The target is a multidrug transporter from a Desulfobacteraceae bacterium.

Target sequence: MEVNKADWKKFRNSLEMWRERYLKRKNNEIRAILGSKDLDETGKFWNIAEFQKTEIKKLRNCLDNYTRSNMTLHMALMKEYGMIDPEDIREFSVEMQKHIERIPFS

Starting nanobody, numbered sequentially along the chain: QVQLVESGGGLVQAGGSLRLSCVVSGSDLSGNAGGWYRQAPGKQRELVAAITSTGILIYVDSVKGRFTISKDNAKKTVYLQMNSLKPEDTADYFCNLALGYFTGEDVWGQGTQVTVSS

Folding the sequences together gives this model.
């Protein structure tokens, strides 16, 4: 349900850092594709395109349409996709942490 | 002026099924995230199931495998199919639409009561 105001504020204030940290890792993966000795230029281009296509969906699911009511769902997705980790989640109330644990992914 | 109207609630015996509908007016479903929440007497409203804007289906552990969320973009309707109902599923069920234009904004329906008798 609706999270307390402190958790909601912390969530909103953390999004930019979480997004930028995640994208830094993803941009490094793109640099690795560009540096591959096993791919020609066509292969590099299309591998990056497919990689970005997948990652855009993950970013949209994590960062679009968040509300105070659904922030636990967004954090559960961020955890599933590796955008946040257990240390990030521990910064939030115990109640919030328990709500995230109740949202399984398969 | 987005409005959500739920229907399909009622009294059902344990093991039974119900299908909830949430009709959206004043907006499309595309680009928005839909969800079903419930509130039992004396408890906080809790997430039941959601559809992200890209179509990913999400369930809380207590309903996974028994409930199915879906949508029909043409009818602007979000559904919750509830099977194998248990007395602990008794609650007011609320539809929610998380809008894509302004982060932090959502719209709620007025709710539909589901009562599961033992």
């Amino acid at each position: 349900m609706e999270v307390n105001k402190a958790d909601w504020k912390k969530f909103r204030n953390s999004l930019e850092m979480w997004r930028e940290r995640y994208l830094k890792r993803k941009n490094n993966e793109i640099r690795a594709i560009l540096g591959s000795k096993d791919l020609d230029e066509t292969g590099k281009f299309w591998n990056i395109a497919e990689f970005q296509k997948t990652e855009i969906k993950k970013l949209r699911n994590c960062l679009d349409n968040y509300t105070r009511s659904n922030m636990t769902l967004h954090m559960a997705l961020m955890k599933e996709y590796g955008m946040i980790d257990p240390e990030d989640i521990r910064e939030f109330s115990v109640e919030m942490q328990k709500h995230i644990e109740r949202i399984p992914f398969s | 002026q987005v409005q959500l109207v739920e229907s399909g609630g009622g009294l059902v015996q344990a093991g039974g099924s119900l299908r909830l509908s949430c009709v959206v007016s004043g907006s499309d479903l595309s680009g928005n995230a839909g969800g079903w929440y419930r509130q039992a007497p004396g408890k906080q409203r809790e997430l039941v199931a959601a559809i992200t804007s890209t179509g990913i289906l999400i369930y809380v552990d207590s309903v996974k495998g028994r409930f199915t969320i879906s949508k029909d973009n043409a009818k602007k309707t979000v559904y919750l199919q509830m099977n194998s109902l248990k007395p602990e599923d008794t609650a007011d069920y609320f539809c929610n639409l998380a809008l894509g234009y302004f982060t932090g904004e959502d719209v709620w329906g007025q709710g539909t009561q589901v009562t599961v008798s033992s």

All structures and outcomes here come from computational prediction, not from measurement.

## Candidate 1: Y101R

The Y101R variant has predicted binding on par with that of the reference, the best design so far and at this point the starting nanobody. Y101 in CDR3 has no consistent contact, whereas arginine forms a salt bridge with target D64 and a backbone hydrogen bond with target N65. Binder G31 and D61 give up backbone bonds to the target, which may offset the new charge pair. The change is not kept.

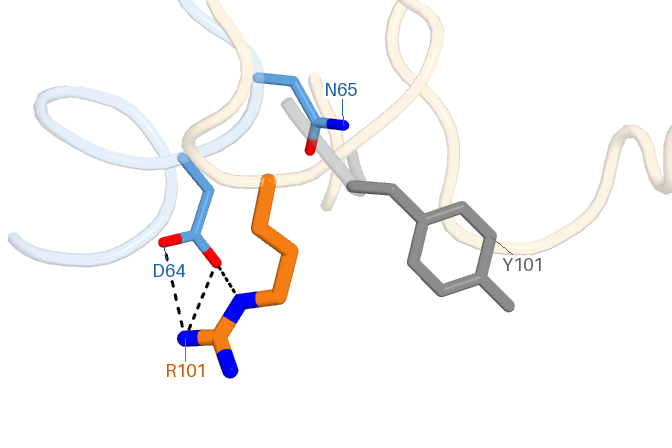
Y101R beside target D64 and N65, with the old binder laid onto the new pose, the old side chain gray, the new one orange and target residues blue. Dashes in these pictures mark polar contacts in a single prediction; the text counts only contacts that most of the models share.

## Candidate 2: A50R

The change A50R is made in CDR2, and the predicted outcome is a steep decline in binding. The alanine only grazes target L73, and with arginine the complex cannot be modelled reliably. A long, charged side chain probably has no room beside this hydrophobic residue. A50 stays.

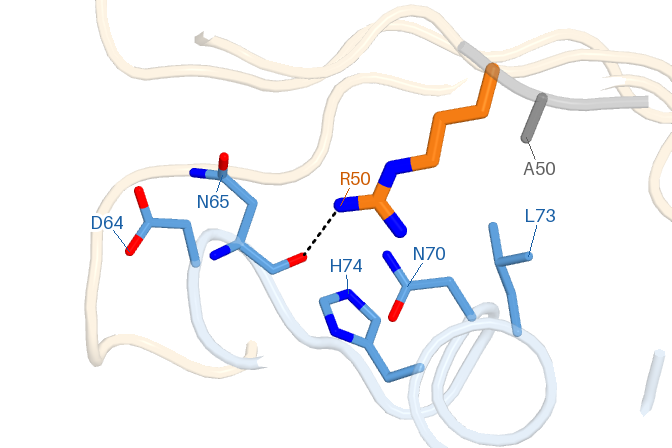
A50R with target D64, N65, N70, L73 and H74.

## Candidate 3: I58Q and G104P

Introduced into the reference, I58Q and G104P produce a predicted loss in binding. In CDR2, I58 lies against target L73, L77 and F105. Glutamine keeps the leucines and bonds to the L73 backbone, but loses F105. In CDR3, proline rests on target N65 and Y66, where glycine made little contact. Binder D61 also loses its salt bridge to target R102. A polar group on a hydrophobic patch or a stiffer loop could be responsible, and neither change is kept.

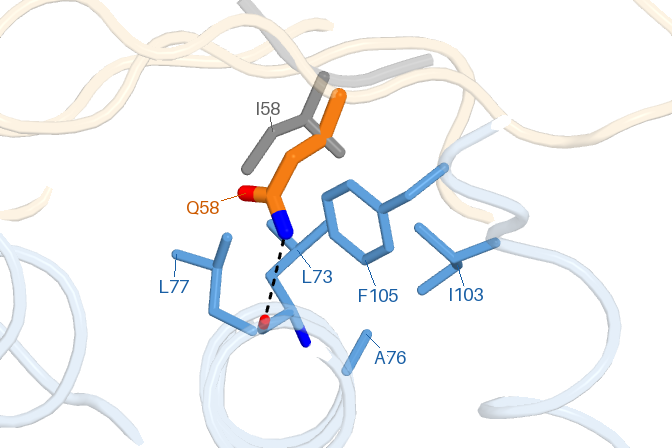
I58Q among target L73, A76, L77, I103 and F105.

## Candidate 4: L99S and E105S

The binder bearing L99S and E105S is predicted to engage the target far less tightly than the reference does. Before and after, these CDR3 positions only brush target N65 and T67, respectively, so their own contacts do not explain the loss. Binder G31 and A33 lose their hold on N65, hinting that one or both original side chains support the loop arrangement. Both changes are dropped.

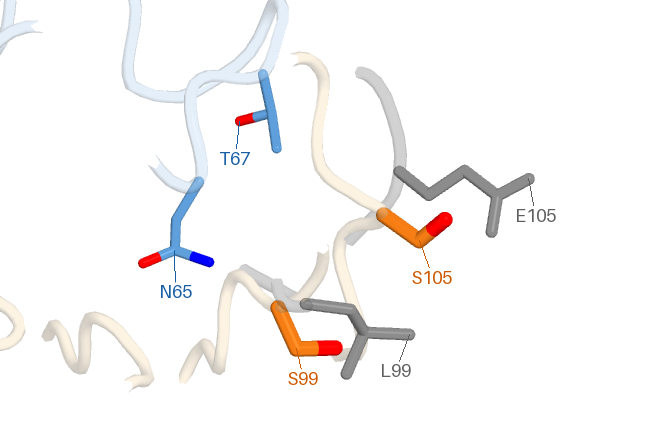
L99S and E105S near target N65 and T67.

## Candidate 5: G104F

For the G104F variant, computed binding is about level with the reference. Glycine makes only glancing contact with target Y66 and T67, while phenylalanine settles against Y66. The loop accommodates a ring in this design, but the added aromatic contact brings no evident benefit. G104 stays.

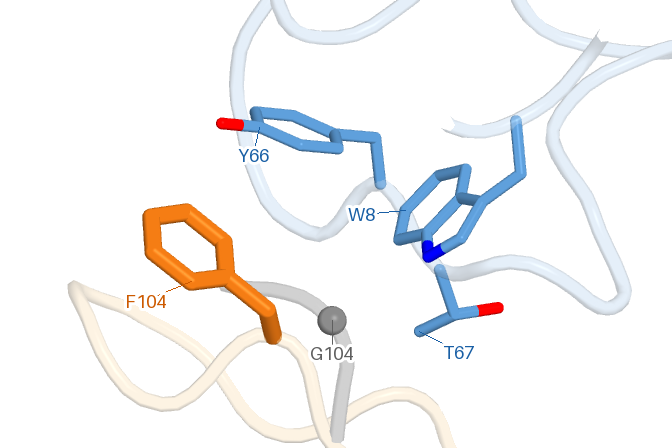
G104F with target W8, Y66 and T67.

## Candidate 6: I58L

With I58L, the prediction is essentially no change in binding. Leucine covers the same target residues as isoleucine: L73, L77 and F105. This hydrophobic patch appears to accept either branching pattern in an aliphatic side chain of this size. The reference stands.

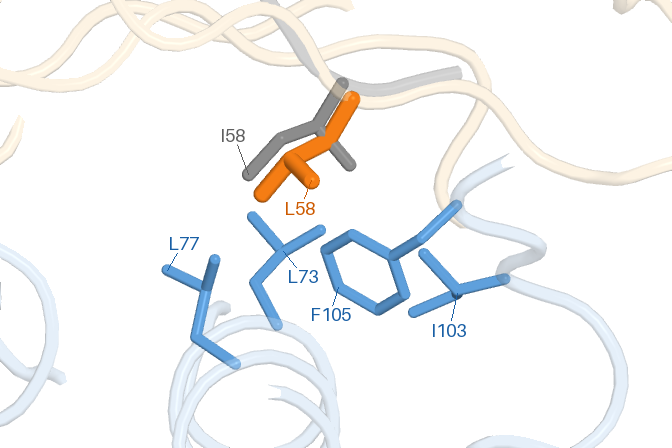
I58L against target L73, L77, I103 and F105.

## Candidate 7: D106E

Placed in CDR3, D106E produces a loss in modelled binding. Aspartate hydrogen-bonds to both target T67 and S69. Glutamate still touches T67 but bonds only to S69. The charge is the same, so the extra methylene probably puts the carboxylate out of register with these hydroxyl-bearing residues. New backbone bonds elsewhere do not compensate, and D106 stays.

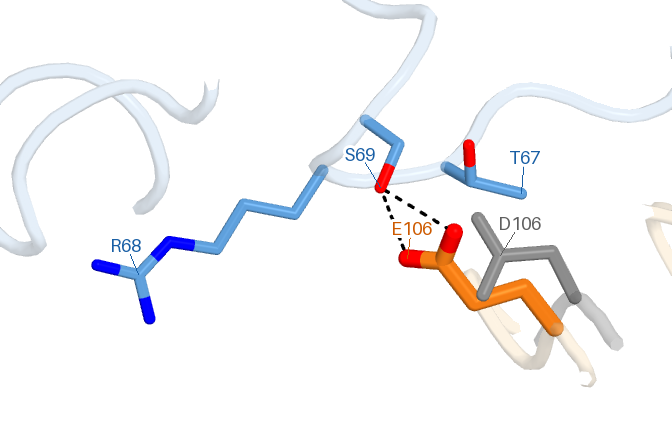
D106E beside target T67, R68 and S69.

## Candidate 8: A50K and D106E

The binder carrying A50K and D106E is expected to bind much less tightly than the reference. No dependable complex emerges, so nothing can be said about what replaces the contacts with target L73, T67 and S69. D106E alone is less damaging, and lysine echoes arginine at position 50, which suggests that a long cation fits poorly there. Neither change is kept.

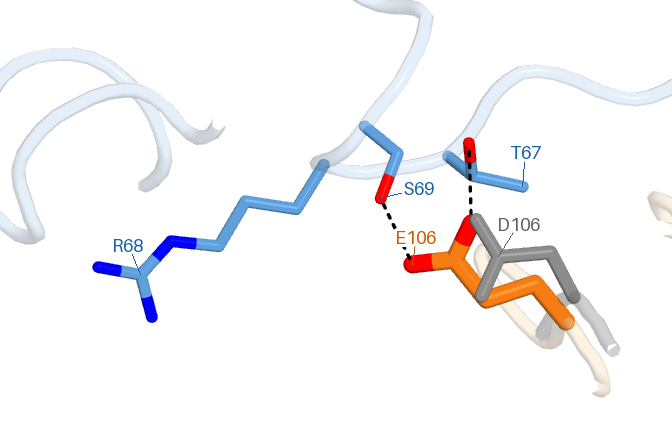
The D106E change of this pair, with target T67, R68 and S69.

## Candidate 9: N32G

The N32G variant shows weaker predicted binding than the reference. Asparagine and glycine alike sit at the margin of target N65, and the contacts offer no explanation. Glycine may leave CDR1 less well ordered. N32 stays.

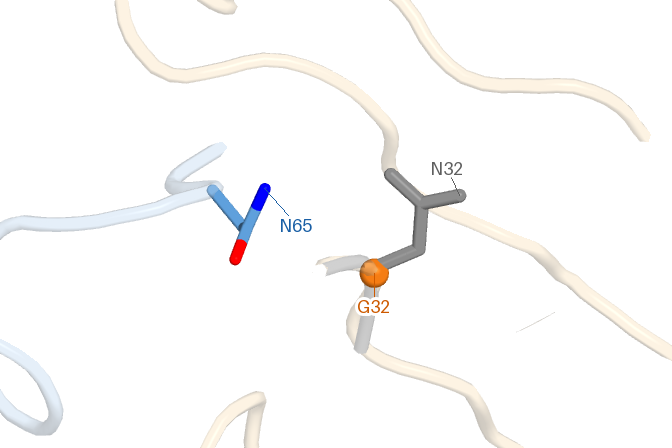
N32G near target N65.

## Candidate 10: T103E

The change T103E is made in CDR3, and the computed outcome is an improvement in binding. Threonine has no lasting contact, but glutamate lies against target W8 and Y66. It forms no salt bridge, so the benefit plausibly comes from the longer side chain reaching these aromatic rings. Binder A33 and F102 gain backbone bonds to target N65 as G31 loses its own, and T54 gains one to target N61. This candidate becomes the reference.

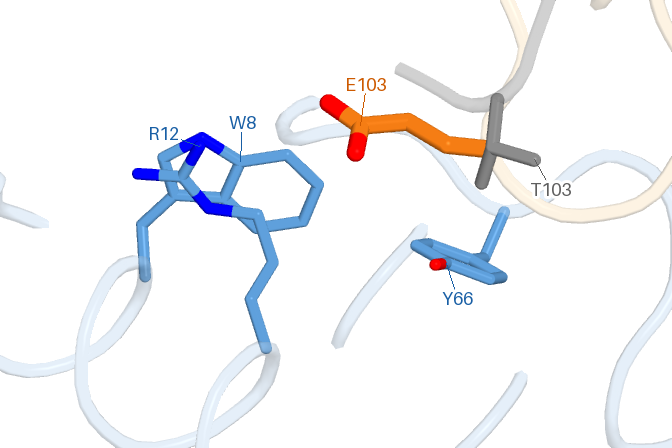
T103E with target W8, R12 and Y66.

## Candidate 11: T54Y and F102G

Introduced together, T54Y and F102G produce a predicted gain in binding. In CDR2, tyrosine gives up threonine's side-chain hydrogen bond to target N61, but keeps the backbone bond and still lies along target K57, R60 and N61. A broad ring suits the long stems of lysine and arginine.

In CDR3, glycine loses phenylalanine's contact with target L63, retains the backbone bonds to target N65 and Y66, and adds one to target D64. Binder G31, S53 and G100 also gain bonds to N65. A more pliable loop may fit the target more closely, though neither change can be credited alone. Both enter the reference.

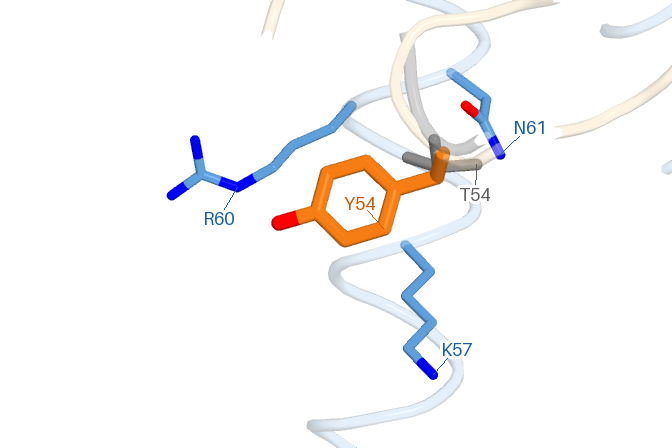
T54Y along target K57, R60 and N61.

## Candidate 12: G104S

The binder bearing G104S is modelled as engaging the target far less tightly than the reference does. G104 now makes a backbone bond with target Y66. Serine preserves it and adds packing and a hydrogen bond at target N65, while binder Y37 loses its packing against target S69. These contacts hardly account for so large a drop. Since phenylalanine is tolerated in the starting design, any need for glycine may be specific to the remodelled CDR3. G104 stays.

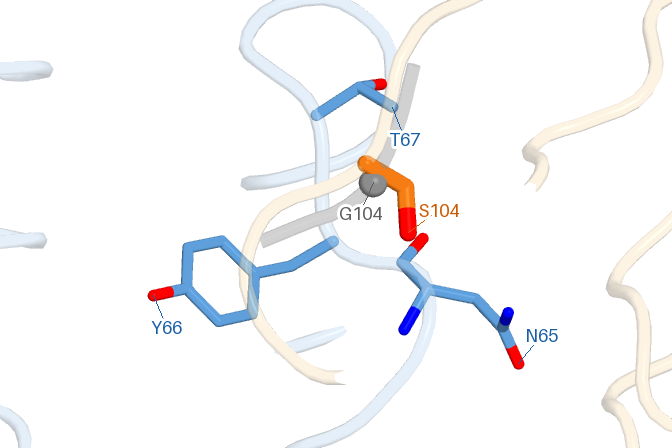
G104S with target N65, Y66 and T67.

## Candidate 13: G31Q and T52Y

For the variant with G31Q and T52Y, predicted binding is much weaker than that of the reference. In CDR1, glutamine loses glycine's backbone bond to target N65. In CDR2, tyrosine trades threonine's hydrogen bond to target N61 for one to target H74, and extends onto target L73. Binder A33 and S53 also lose contacts with N65. The bulkier pair may displace the loops from that residue, and both changes are discarded.

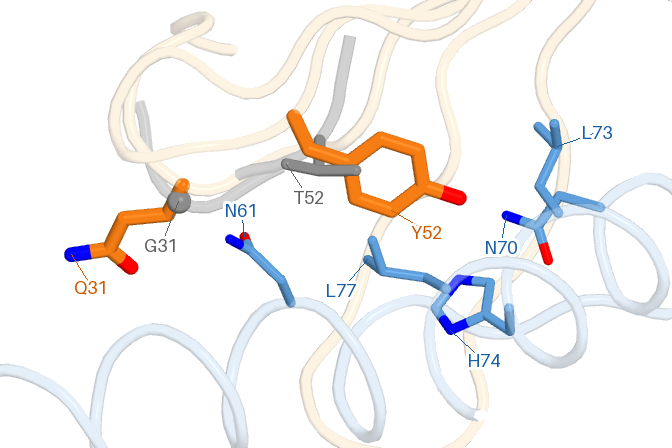
T52Y and G31Q, with target N61, N70, L73, H74 and L77.

## Candidate 14: G31Q and E105D

The changes G31Q and E105D are made together, and the expected outcome is a decline in binding. Position 105 stays on the fringe of target T67 with either acid. The bonds from binder positions 31 and 53 to target N65 disappear again, which casts suspicion on G31Q without isolating it. The milder loss here suggests that T52Y adds a cost of its own in the previous candidate. The reference is unchanged.

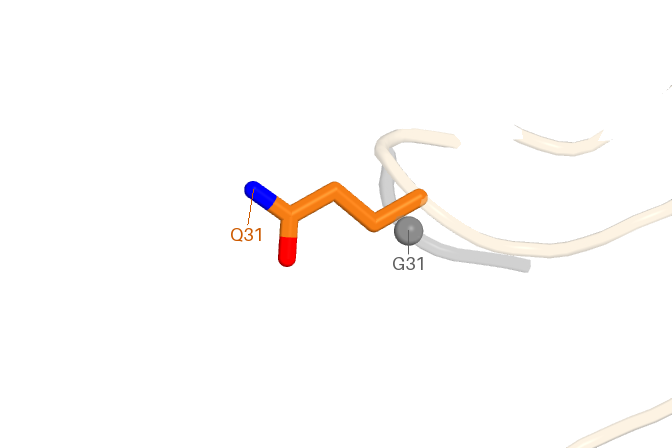
G31Q, with no target residue close enough to be drawn.

## Candidate 15: A33Q

Introduced into CDR1, A33Q produces a gain in computed binding. Alanine rests only on target N65. Glutamine keeps that contact, reaches target L73 and hydrogen-bonds to target N70 and H74. Its amide can both donate and accept hydrogen bonds, which suits these polar neighbors. That apparently outweighs the loss of binder Y37's contacts with target S69 and binder S53's bond to N65. This candidate becomes the reference.

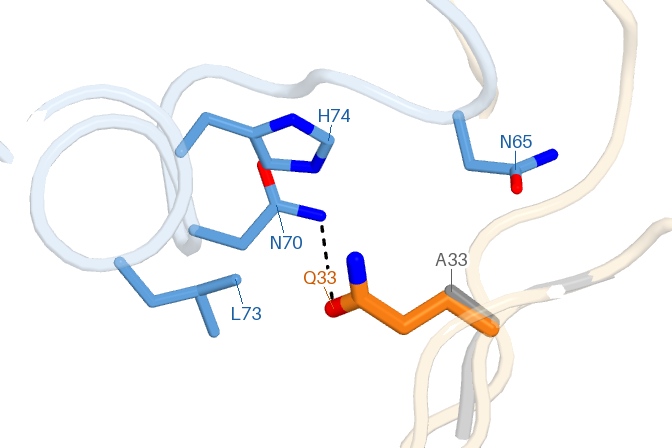
A33Q among target N65, N70, L73 and H74.

## Candidate 16: I56R and G104K

With I56R and G104K, the binder is predicted to hold the target less tightly than the reference does. I56 in CDR2 makes little contact, whereas arginine bonds to target Y81 and lies against it and target F105. Lysine at 104, however, loses the backbone bond to target Y66 and finds no stable partner. Backbone bonds from binder Y54 to target N61 and binder G100 to target N65 go too. Disruption of CDR3 would agree with G104S, but I56R is not tested alone. Neither is kept.

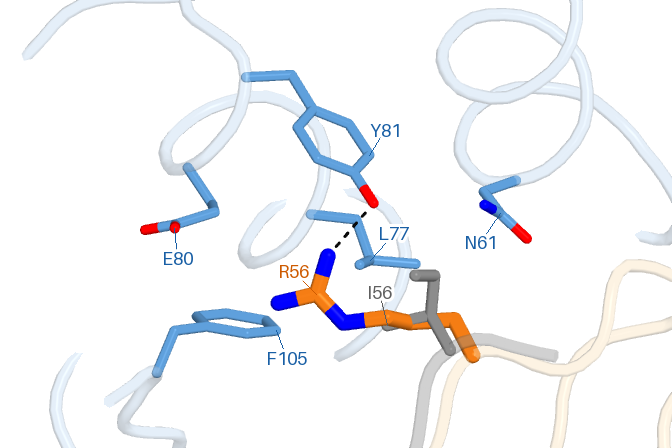
I56R with target N61, L77, E80, Y81 and F105.

## Candidate 17: S53A

The S53A variant has modelled binding comparable to that of the reference. This CDR2 serine no longer bonds to target N65, and alanine likewise only skims target N61 and N65. The hydroxyl therefore seems dispensable here. A new bond from binder Y54 to target R60 brings no net advantage, and S53 stays.

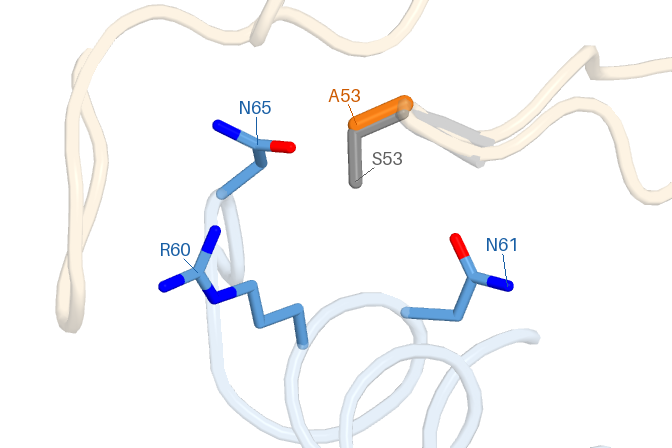
S53A near target R60, N61 and N65.

## Candidate 18: Y54L and E103P

Y54L and E103P are applied together, and the predicted result is a decline in binding. Leucine retains tyrosine's contacts with target K57, R60 and N61. Proline still touches target Y66 but loses target W8 and the backbone bond to Y66, consistent with its short reach and lack of a backbone NH. E103P is the likelier cause, although the pair does not prove it. Both are dropped.

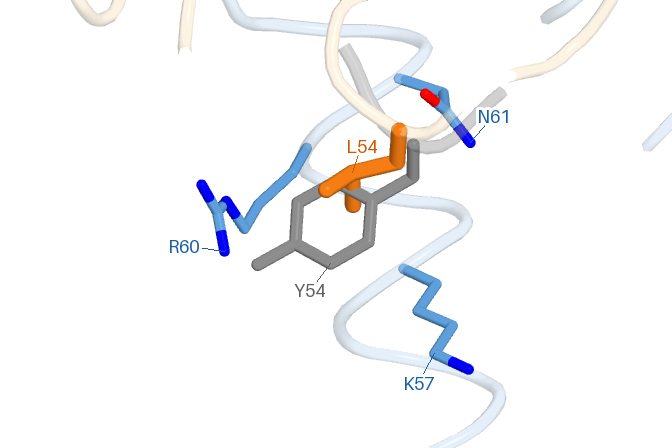
Y54L along target K57, R60 and N61.

## Final design

The best design is candidate 15, which combines A33Q, T54Y, F102G and T103E. Its interface is modelled with confidence, and it is predicted to bind far better than the starting nanobody.

Final sequence: QVQLVESGGGLVQAGGSLRLSCVVSGSDLSGNQGGWYRQAPGKQRELVAAITSYGILIYVDSVKGRFTISKDNAKKTVYLQMNSLKPEDTADYFCNLALGYGEGEDVWGQGTQVTVSS

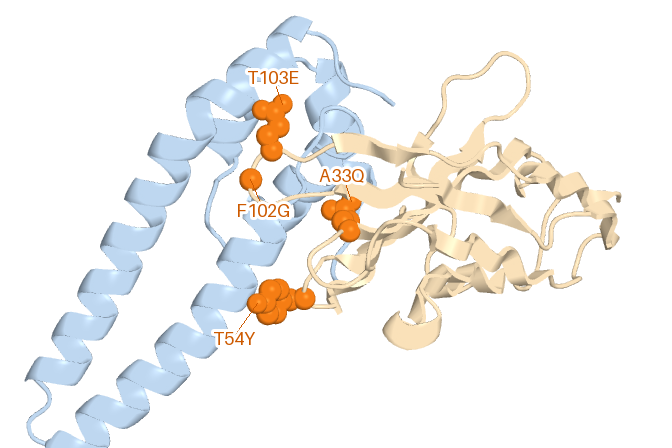
The whole final complex, with the target pale blue, the binder pale orange and side chains that differ from the start as orange spheres.

## What the target asks of a binder

The predictions favor a binder that grips the target loop from D64 to S69, with N65 at the center. Much of that grip uses backbone atoms, from binder G31, G100, G102, E103 and G104. Among side chains, they favor glutamate at 103 against target W8 and Y66, the short aspartate at 106 for target T67 and S69, and glutamine at 33 to reach target N70 and H74.

In CDR2, the favored arrangement has a small hydrogen-bonding T52 at target N61, isoleucine or leucine at 58 on target L73 and F105, and Y54 along target K57 and R60, though Y54 is supported only together with G102. The framework contributes as well: binder L47 meets target L73, binder W108 meets target S69, and binder D61 forms a salt bridge with target R102.

The predictions argue against long cations at binder position 50, a longer acid at 106, glycine at 32, and replacing G104 in the remodelled CDR3. Paired changes also counsel caution over bulk at 31 and 52, proline at 103, and trimming L99 and E105. An added contact is not enough on its own: the favored changes reach new target surface while preserving the hold on the N65 loop.